Mutating a nanobody against a putative uracil phosphoribosyltransferase

This site on a putative uracil phosphoribosyltransferase from Prochlorococcus poses a problem of mixed chemistry. Charged side chains sit among aromatic and aliphatic ones, so a binder has to cover greasy patches without stranding polar groups away from water. Every structure here is computed, and every effect on binding is a prediction rather than a measurement.

Target: MSMTLRVVIPPHPLISHWLSILRIESTPPPIYAAGLAQIGKWLSYEAIRDWIPYKKEKIITKRGQTEGLLVDQAIPIYVLPNMPGGFELWQGARELIPNSTLCIGKIPNSIENTAGVILYWDQICTGKSLLANLKLVKEQGIQQVQIRVITAVASSQGLKDIGELFPELTIYAACIDPEITETNELVPGIGNPLERLNTRMTEQH

Starting nanobody: QVQLVETGGGLVQPGGSLRLSCTASGFIFSMSEMTWYRQAPGKQRELVAVIDNSGSYTNYTDSVRGRFTISRDNTKNMVYLQMNSLKPEDTAVYYCNVPLSSSWGQGTQVTVSS

The predicted pose of the binder on its target:
Amino acid sequence: MSMTLRVVIPPHPLISHWLSILRIESTPPPIYAAGLAQIGKWLSYEAIRDWIPYKKEKIITKRGQTEGLLVDQAIPIYVLPNMPGGFELWQGARELIPNSTLCIGKIPNSIENTAGVILYWDQICTGKSLLANLKLVKEQGIQQVQIRVITAVASSQGLKDIGELFPELTIYAACIDPEITETNELVPGIGNPLERLNTRMTEQH
Amino acid sequence: QVQLVETGGGLVQPGGSLRLSCTASGFIFSMSEMTWYRQAPGKQRELVAVIDNSGSYTNYTDSVRGRFTISRDNTKNMVYLQMNSLKPEDTAVYYCNVPLSSSWGQGTQVTVSS
């Protein structure tokens, strides 16, 4: 018996704005990258709001002592982006979390079982690569409530398949798209990140 | 750092009710998501219910949906689990926690037996 997968789509016009920029086929690569970063920033802000560990501390100001609220840096947070699109999402959020560790390629084999993990997947198409990484994170003793997934767009079927194996997970998305193509591309989608981020579109002459 | 105290467990007959309470300290309670777990003898600890920081979002595992209600009182720094229509399979030690914690409380024993 399991919980139902939580998908959060924050109703914010800035997220909708940047999503529209990503969808426009003529958006130049630097602006496409900036759009991914903007979506990553605002979704991460929402994703960590009630999740990030923090504590009250006494702090000394120029005008005396007061209480402050600080992120609890004793709890490690690991960030795992897919490449290249998840890396661009993470770029917009990199300064939001003061104690995060960037993981490139895969999560390390030995992380603290108290750790938070944030996965940045620019798109969830079939969900297969995300599932593979979620399984690796689970093997470290990390519970699903310790995980946040940030994605710009996800397919309905990909979310369903993830929810069957990871029903306690929370995914933050800008949008859910209803279909994927035979080549596993979202429709209407935001395009292939390898093509959208590459300024060389071909010189066939 | 995070300290968790669960209370309200006990022995009840099938169909009975219990209300569990949890206090948490070492952080700002009103800003955190809270989760109830349970662990039956010889089984892995499992998620039971989740509540967001404001109380506006709740979720439950299928086996307790409609019977259990998670709630919170941010003025008292308390999270609750109201358990109705209890069944023998609900017998477990119940724990509360936050998403990212280095420790667990002692838990509170719930025993449902005829």
């Amino acid at each position: 018996m399991s919980m139902t997968l939580r998908v959060v789509i924050p109703p914010h016009p800035l997220i909708s704005h940047w999503l529209s920029i990503l969808r426009i086929e003529s958006t130049p690569p630097p602006i496409y990258a900036a759009g991914l970063a903007q979506i990553g920033k605002w979704l991460s802000y929402e994703a960590i709001r009630d999740w990030i560990p923090y504590k009250k501390e006494k702090i000394i100001t120029k005008r005396g002592q007061t209480e402050g609220l600080l992120v609890d840096q004793a709890i490690p947070i690991y960030v795992l982006p897919n490449m290249p699109g998840g890396f661009e999402l993470w770029q917009g959020a990199r300064e939001l979390i003061p104690n995060s560790t960037l993981c490139i390629g895969k999560i390390p084999n030995s992380i603290e079982n108290t750790a938070g993990v944030i996965l940045y997947w620019d798109q969830i198409c079939t969900g297969k690569s995300l599932l593979a990484n979620l399984k690796l994170v689970k093997e470290q003793g990390i519970q699903q409530v310790q995980i946040r997934v940030i994605t710009a767009v996800a397919s309905s079927q990909g979310l369903k398949d993830i929810g069957e194996l990871f029903p306690e997970l929370t995914i933050y998305a800008a949008c859910i798209d209803p279909e994927i193509t035979e080549t596993n591309e979202l429709v209407p989608g935001i395009g292939n990140p390898l093509e959208r981020l590459n300024t060389r579109m071909t010189e066939q002459h | 750092q995070v300290q968790l105290v669960e209370t309200g467990g006990g022995l009840v007959q099938p169909g009975g009710s219990l209300r569990l309470s949890c206090t948490a300290s070492g952080f700002i309670f009103s800003m955190s998501e809270m989760t109830w777990y349970r662990q039956a003898p010889g089984k892995q600890r499992e998620l039971v219910a989740v509540i967001d920081n404001s109380g506006s979002y709740t979720n439950y595992t299928d086996s307790v949906r409609g019977r259990f209600t998670i709630s919170r009182d941010n003025t008292k720094n308390m999270v609750y689990l109201q358990m109705n229509s209890l069944k023998p399979e609900d017998t477990a030690v119940y724990y509360c926690n936050v998403p990212l914690s280095s420790s667990w409380g002692q838990g509170t024993q719930v025993t449902v037996s005829s």

Numbering runs sequentially along each chain, with no antibody scheme. Mutations are always in the nanobody, and each variant is made from and compared with the incumbent, the best design so far.

1. S32→R + E33→W + S101→L. In CDR1, S32 grazes target D50, while E33 makes a backbone hydrogen bond to D50, crowds its like charge and forms a salt bridge with target R148. S101 in CDR3 brushes target I75 and T114. The variant's affinity is estimated to be lower than that of the starting design. R32 and W33 form new hydrogen bonds to target W51 and D50, but L101 finds no steady partner. Losing the backbone bond, the salt bridge and the contact of nanobody P99 with W51 may outweigh the gains.

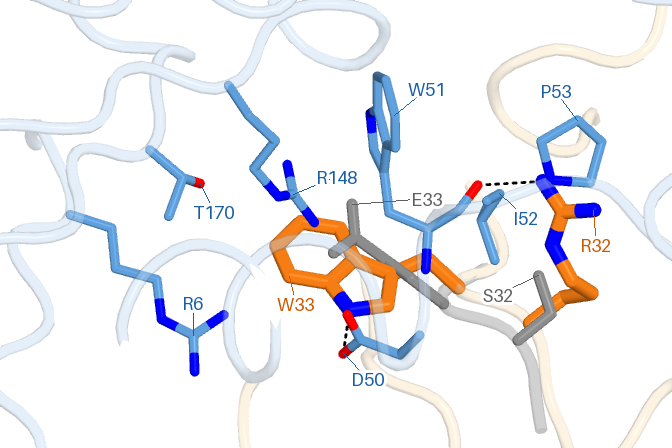
E33→W and S32→R near target R6, D50, W51 and R148, with old side chains gray, new ones orange and target residues blue. Only one of the repeated predictions is pictured each time, with dashes for its possible hydrogen bonds; the description keeps to bonds found in a majority of the models.

2. I28→V + S32→A. I28 in CDR1 lies against target Y54, K56 and L69 and hydrogen-bonds to Y54 through its backbone, while S32 skims D50. Judged against the incumbent, the variant's predicted hold is firmer, and both mutations carry forward. V28 keeps only L69, and A32 still hardly reaches D50, so the contacts do not explain the gain.

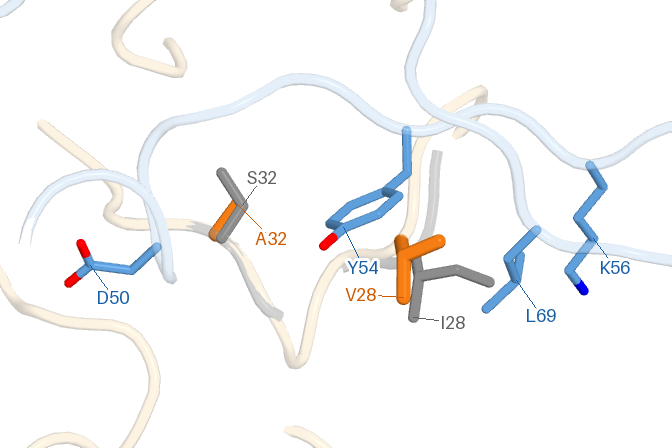
I28→V and S32→A beside target D50, Y54, K56 and L69.

3. Y57→E + P99→R + S102→A. Y57 in CDR2 rests on target R6. In CDR3, P99 rests on target W51 and S102 just reaches T114. This combination is predicted to worsen binding greatly, and it is dropped. No reliable pose emerges. Replacing a rigid proline with a long cation could disrupt CDR3, but the other mutations may be as much to blame.

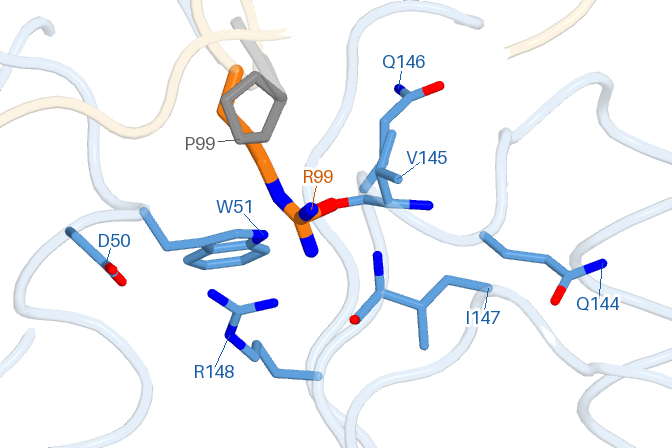
P99→R with target D50, W51, V145, Q146 and R148.

4. T35→S. T35, at the end of CDR1, only brushes target V145. Predicted affinity comes out lower than the incumbent's, so threonine stays. S35 has no steady target contact, and nanobody P99 loses target W51. The missing methyl group may help support CDR3.

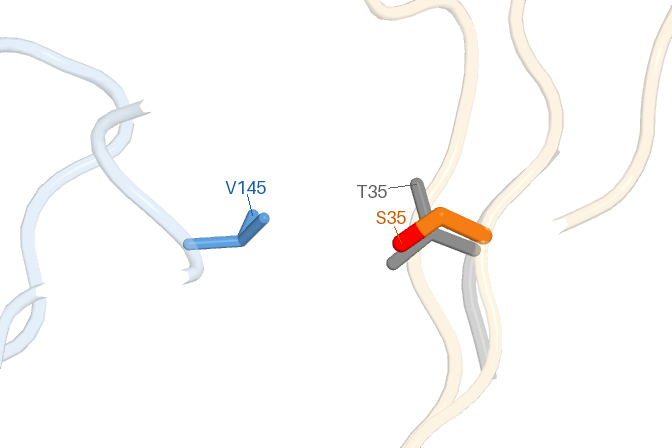
T35→S near target V145.

5. M31→F. M31 in CDR1 leans on target Y54. The predicted effect is that binding gets much weaker, so the incumbent stands. The variant cannot be placed on the target with confidence. A rigid, wholly nonpolar ring may fit poorly where methionine can flex, but that is a guess.

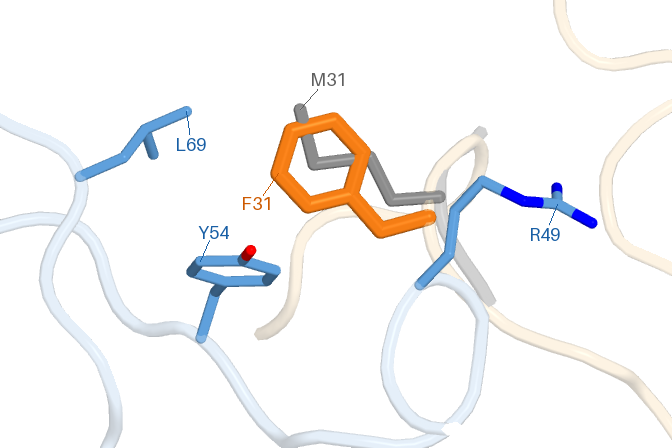
M31→F laid onto the earlier design's pose, with target R49, Y54 and L69.

6. S101→G. S101 makes only glancing contact with target T114. With this mutation, the target is expected to be held more tightly, and the variant becomes the incumbent. G101 forms a backbone-to-backbone hydrogen bond with T114, plausibly because glycine lets the loop come closer or bend differently. Nanobody M31 takes over target L69 from V28, and the gain survives the loss of a salt bridge from nanobody D52 to target R6 and of the contact between nanobody L100 and target I75.

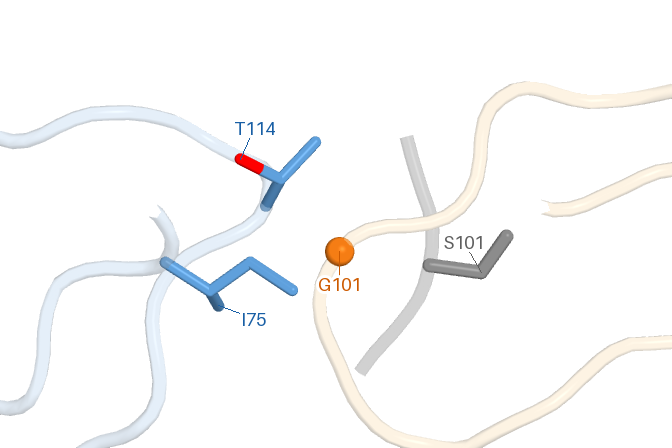
S101→G beside target I75 and T114.

7. M31→Y + E33→M + S54→D. M31 now covers target Y54 and L69, E33 still sits between target D50 and R148, and S54 in CDR2 has no steady partner. Affinity is estimated to be higher than the incumbent's, and all three are kept. Y31 covers the same pair, M33 keeps the backbone bond and packing with D50, and D54 finds no partner either. Relief of the repulsion from D50 may be worth more than the lost R148 salt bridge, though no mutation here can be credited alone.

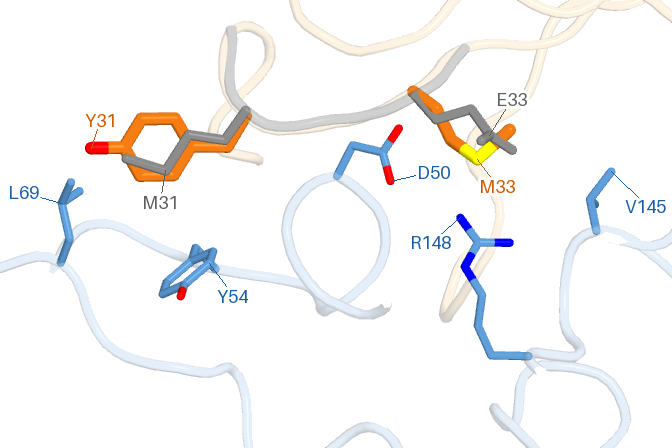
M31→Y and E33→M with target D50, Y54, L69 and R148.

8. S102→F. S102 in CDR3 scarcely meets target T114. The variant's modelled grip is firmer than the incumbent's, so F102 carries forward. The ring lies against target T114 and Q146. Both are polar, but their side-chain carbons offer a surface that phenylalanine can probably bury and serine is too short to cover.

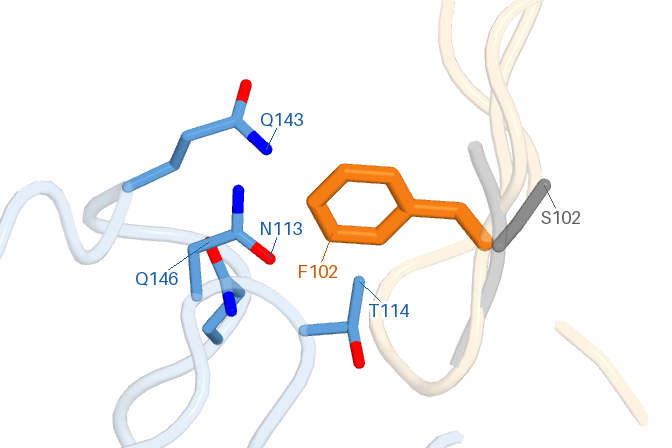
S102→F among target N113, T114, Q143 and Q146.

9. Y31→R + N59→G. Y31 sits on target Y54 and L69, and N59 in CDR2 hydrogen-bonds to the backbone of target T4. This pair is predicted to worsen binding sharply and is discarded. R31 only skims target R49, D50, Y54 and L69, G59 loses the T4 bond, and nanobody M33 stops packing against D50. Two separate anchors seem to loosen at once, so their shares of the loss are unknown.

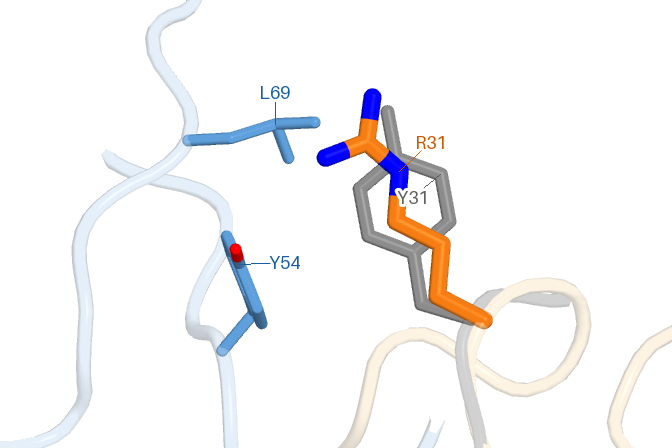
Y31→R beside target Y54 and L69.

10. M33→E + F102→S. M33 holds target D50 by packing and a backbone bond, and F102 covers target T114 and Q146. Computed affinity is far lower than the incumbent's, so neither reversion is kept. E33 regains the R148 salt bridge along with the repulsion from D50, and S102 hardly touches T114. Given variant 8, losing the ring probably explains part of the drop, and the salt bridge does not make up for it.

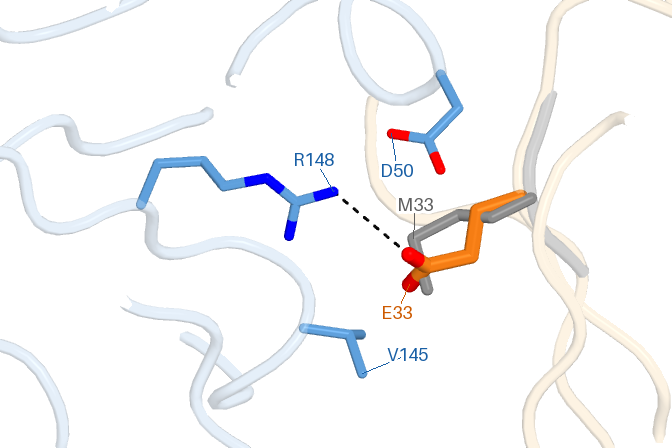
M33→E with target D50, V145 and R148.

11. G101→N. G101 pairs its backbone with that of target T114. Binding is predicted to get much weaker, and glycine stays. N101 settles against target I75, and the T114 bond disappears. Serine and leucine also lack that bond, which suggests that a side chain here keeps the two backbones from pairing.

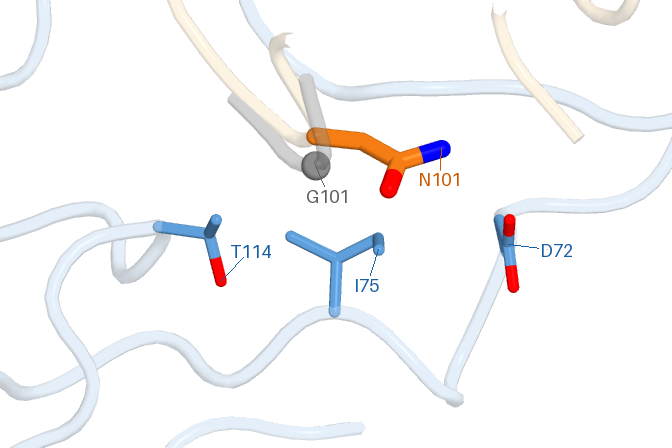
G101→N near target D72, I75 and T114.

12. Y57→F. Y57 lies against target R6. With phenylalanine, the target is predicted to be held about equally tightly, and the incumbent remains. F57 meets R6 too, so the ring seems to supply the contact, with the hydroxyl adding little.

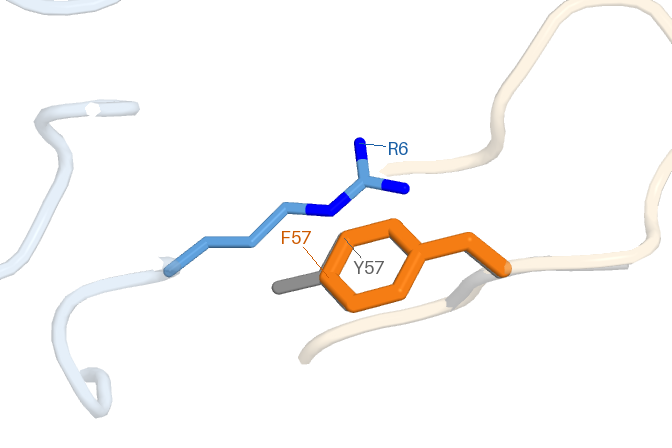
Y57→F against target R6.

13. Y31→V. Y31 spans target Y54 and L69. Affinity is estimated to be lower than the incumbent's, so tyrosine is retained. V31 reaches only Y54, leaving L69 to nanobody V28. Valine is probably too short to bridge both, although variant 5 warns that size alone is not enough.

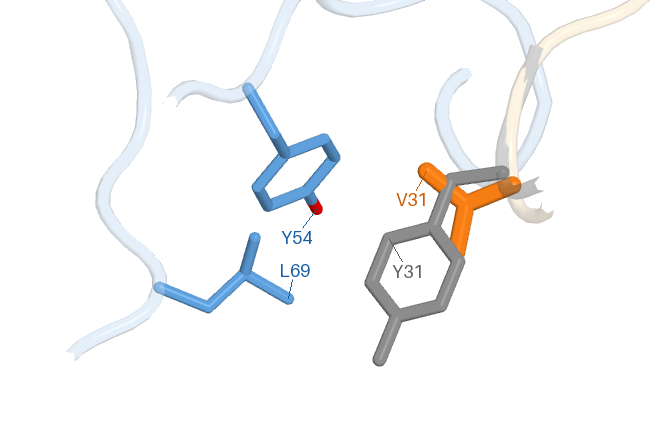
Y31→V with target Y54 and L69.

14. N59→K + F102→N. N59 bonds to the backbone of target T4, and F102 rests on target T114 and Q146. Against the incumbent, the predicted hold is far looser, and the variant is set aside. K59 keeps the T4 bond, adds another to the backbone of target P167 and packs against target M3 and T4, while N102 retains only T114. Losing the ring is a plausible cause, but confining a flexible, charged lysine could also be costly.

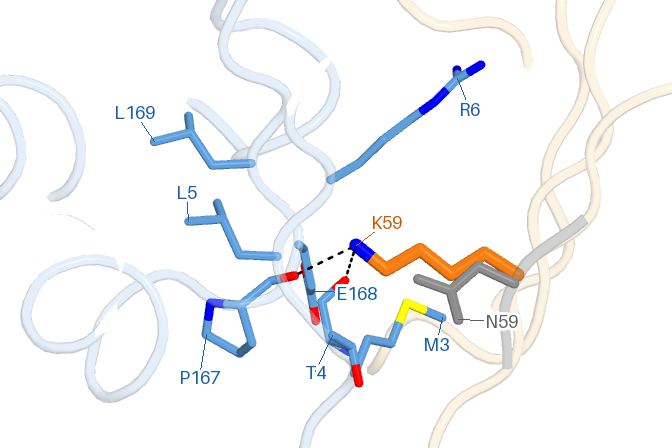
N59→K among target M3, T4, R6, P167 and E168.

15. A32→H + P99→F + L100→M. A32 grazes target D50, P99 rests on target W51, and L100 in CDR3 nestles among target W51, P53, G116 and Q146. Together these are predicted to worsen binding greatly, and none is kept. H32 reaches target P53 and Y54, F99 adds V145 and Q146, and M100 trades G116 and Q146 for I75. However, the bond from G101 to target T114 and the packing of M33 on target D50 both vanish, so the added bulk may displace the loops.

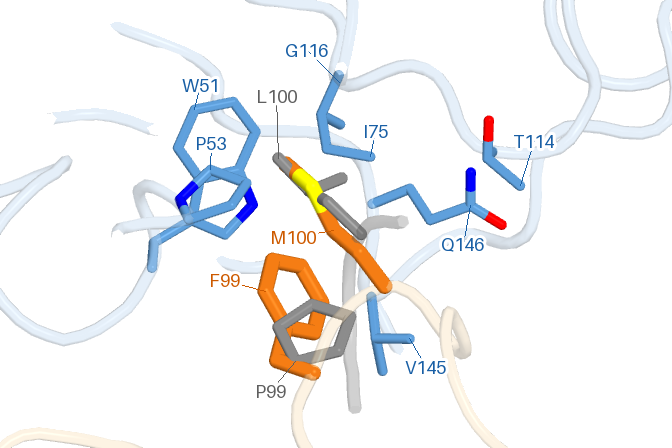
L100→M and P99→F with target W51, P53, I75, G116, V145 and Q146.

16. D52→N. D52 in CDR2 lightly touches target R6 and D50. Predicted affinity is similar to the incumbent's, which stays in place. N52 merely brushes D50, so this peripheral charge appears to matter little.

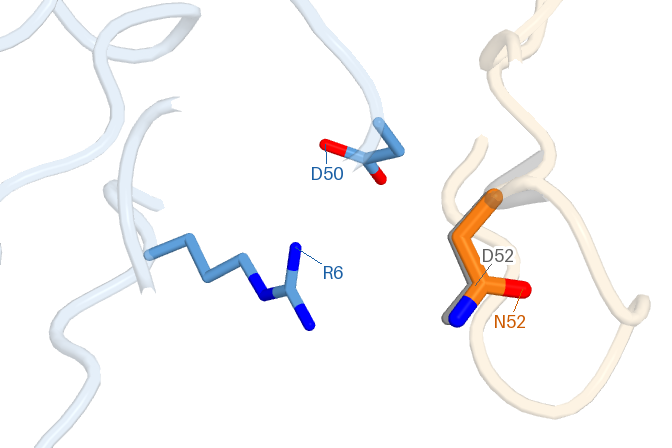
D52→N near target R6 and D50.

The best design overall is variant 8, carrying I28→V + M31→Y + S32→A + E33→M + S54→D + S101→G + S102→F. It is predicted to bind far better than the start, and its interface is modelled with confidence.

Final nanobody: QVQLVETGGGLVQPGGSLRLSCTASGFVFSYAMMTWYRQAPGKQRELVAVIDNDGSYTNYTDSVRGRFTISRDNTKNMVYLQMNSLKPEDTAVYYCNVPLGFSWGQGTQVTVSS

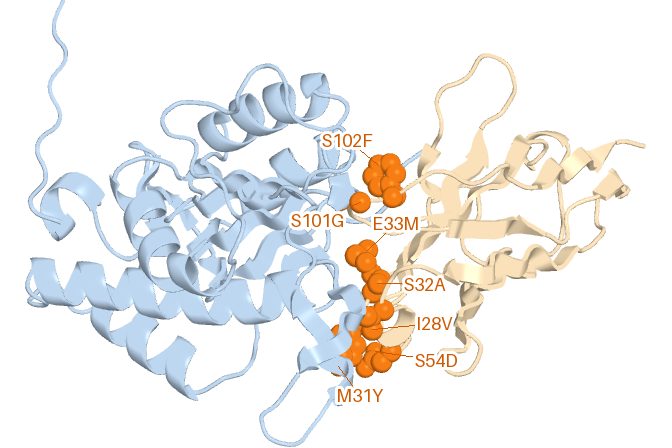
The final complex, with the target pale blue, the nanobody pale orange and side chains that differ from the start as orange spheres.

For this target, the predictions favor a CDR3 with P99 and L100 against target W51, glycine at 101 for backbone pairing with target T114, and phenylalanine at 102 over T114 and Q146. The last two are the gains that single mutations isolate. In CDR1 they favor tyrosine at 31 across target Y54 and L69, threonine at 35 and, less certainly, an uncharged methionine at 33 that preserves the backbone bond to target D50. In CDR2, either tyrosine or phenylalanine at 57 suits target R6, and N59 anchors the backbone of target T4. Framework residues Y37, L47, D62 and S63 add contacts to target Q143, E168 and the N-terminus, but go untested.

The predictions argue against a side chain at 101, a small polar residue at 102, and valine or phenylalanine at 31. They also caution against added bulk at 32 and 99, though this is seen only in combinations. Extra contacts do not appear to pay when they cost the backbone hydrogen bonds to target D50 or T114.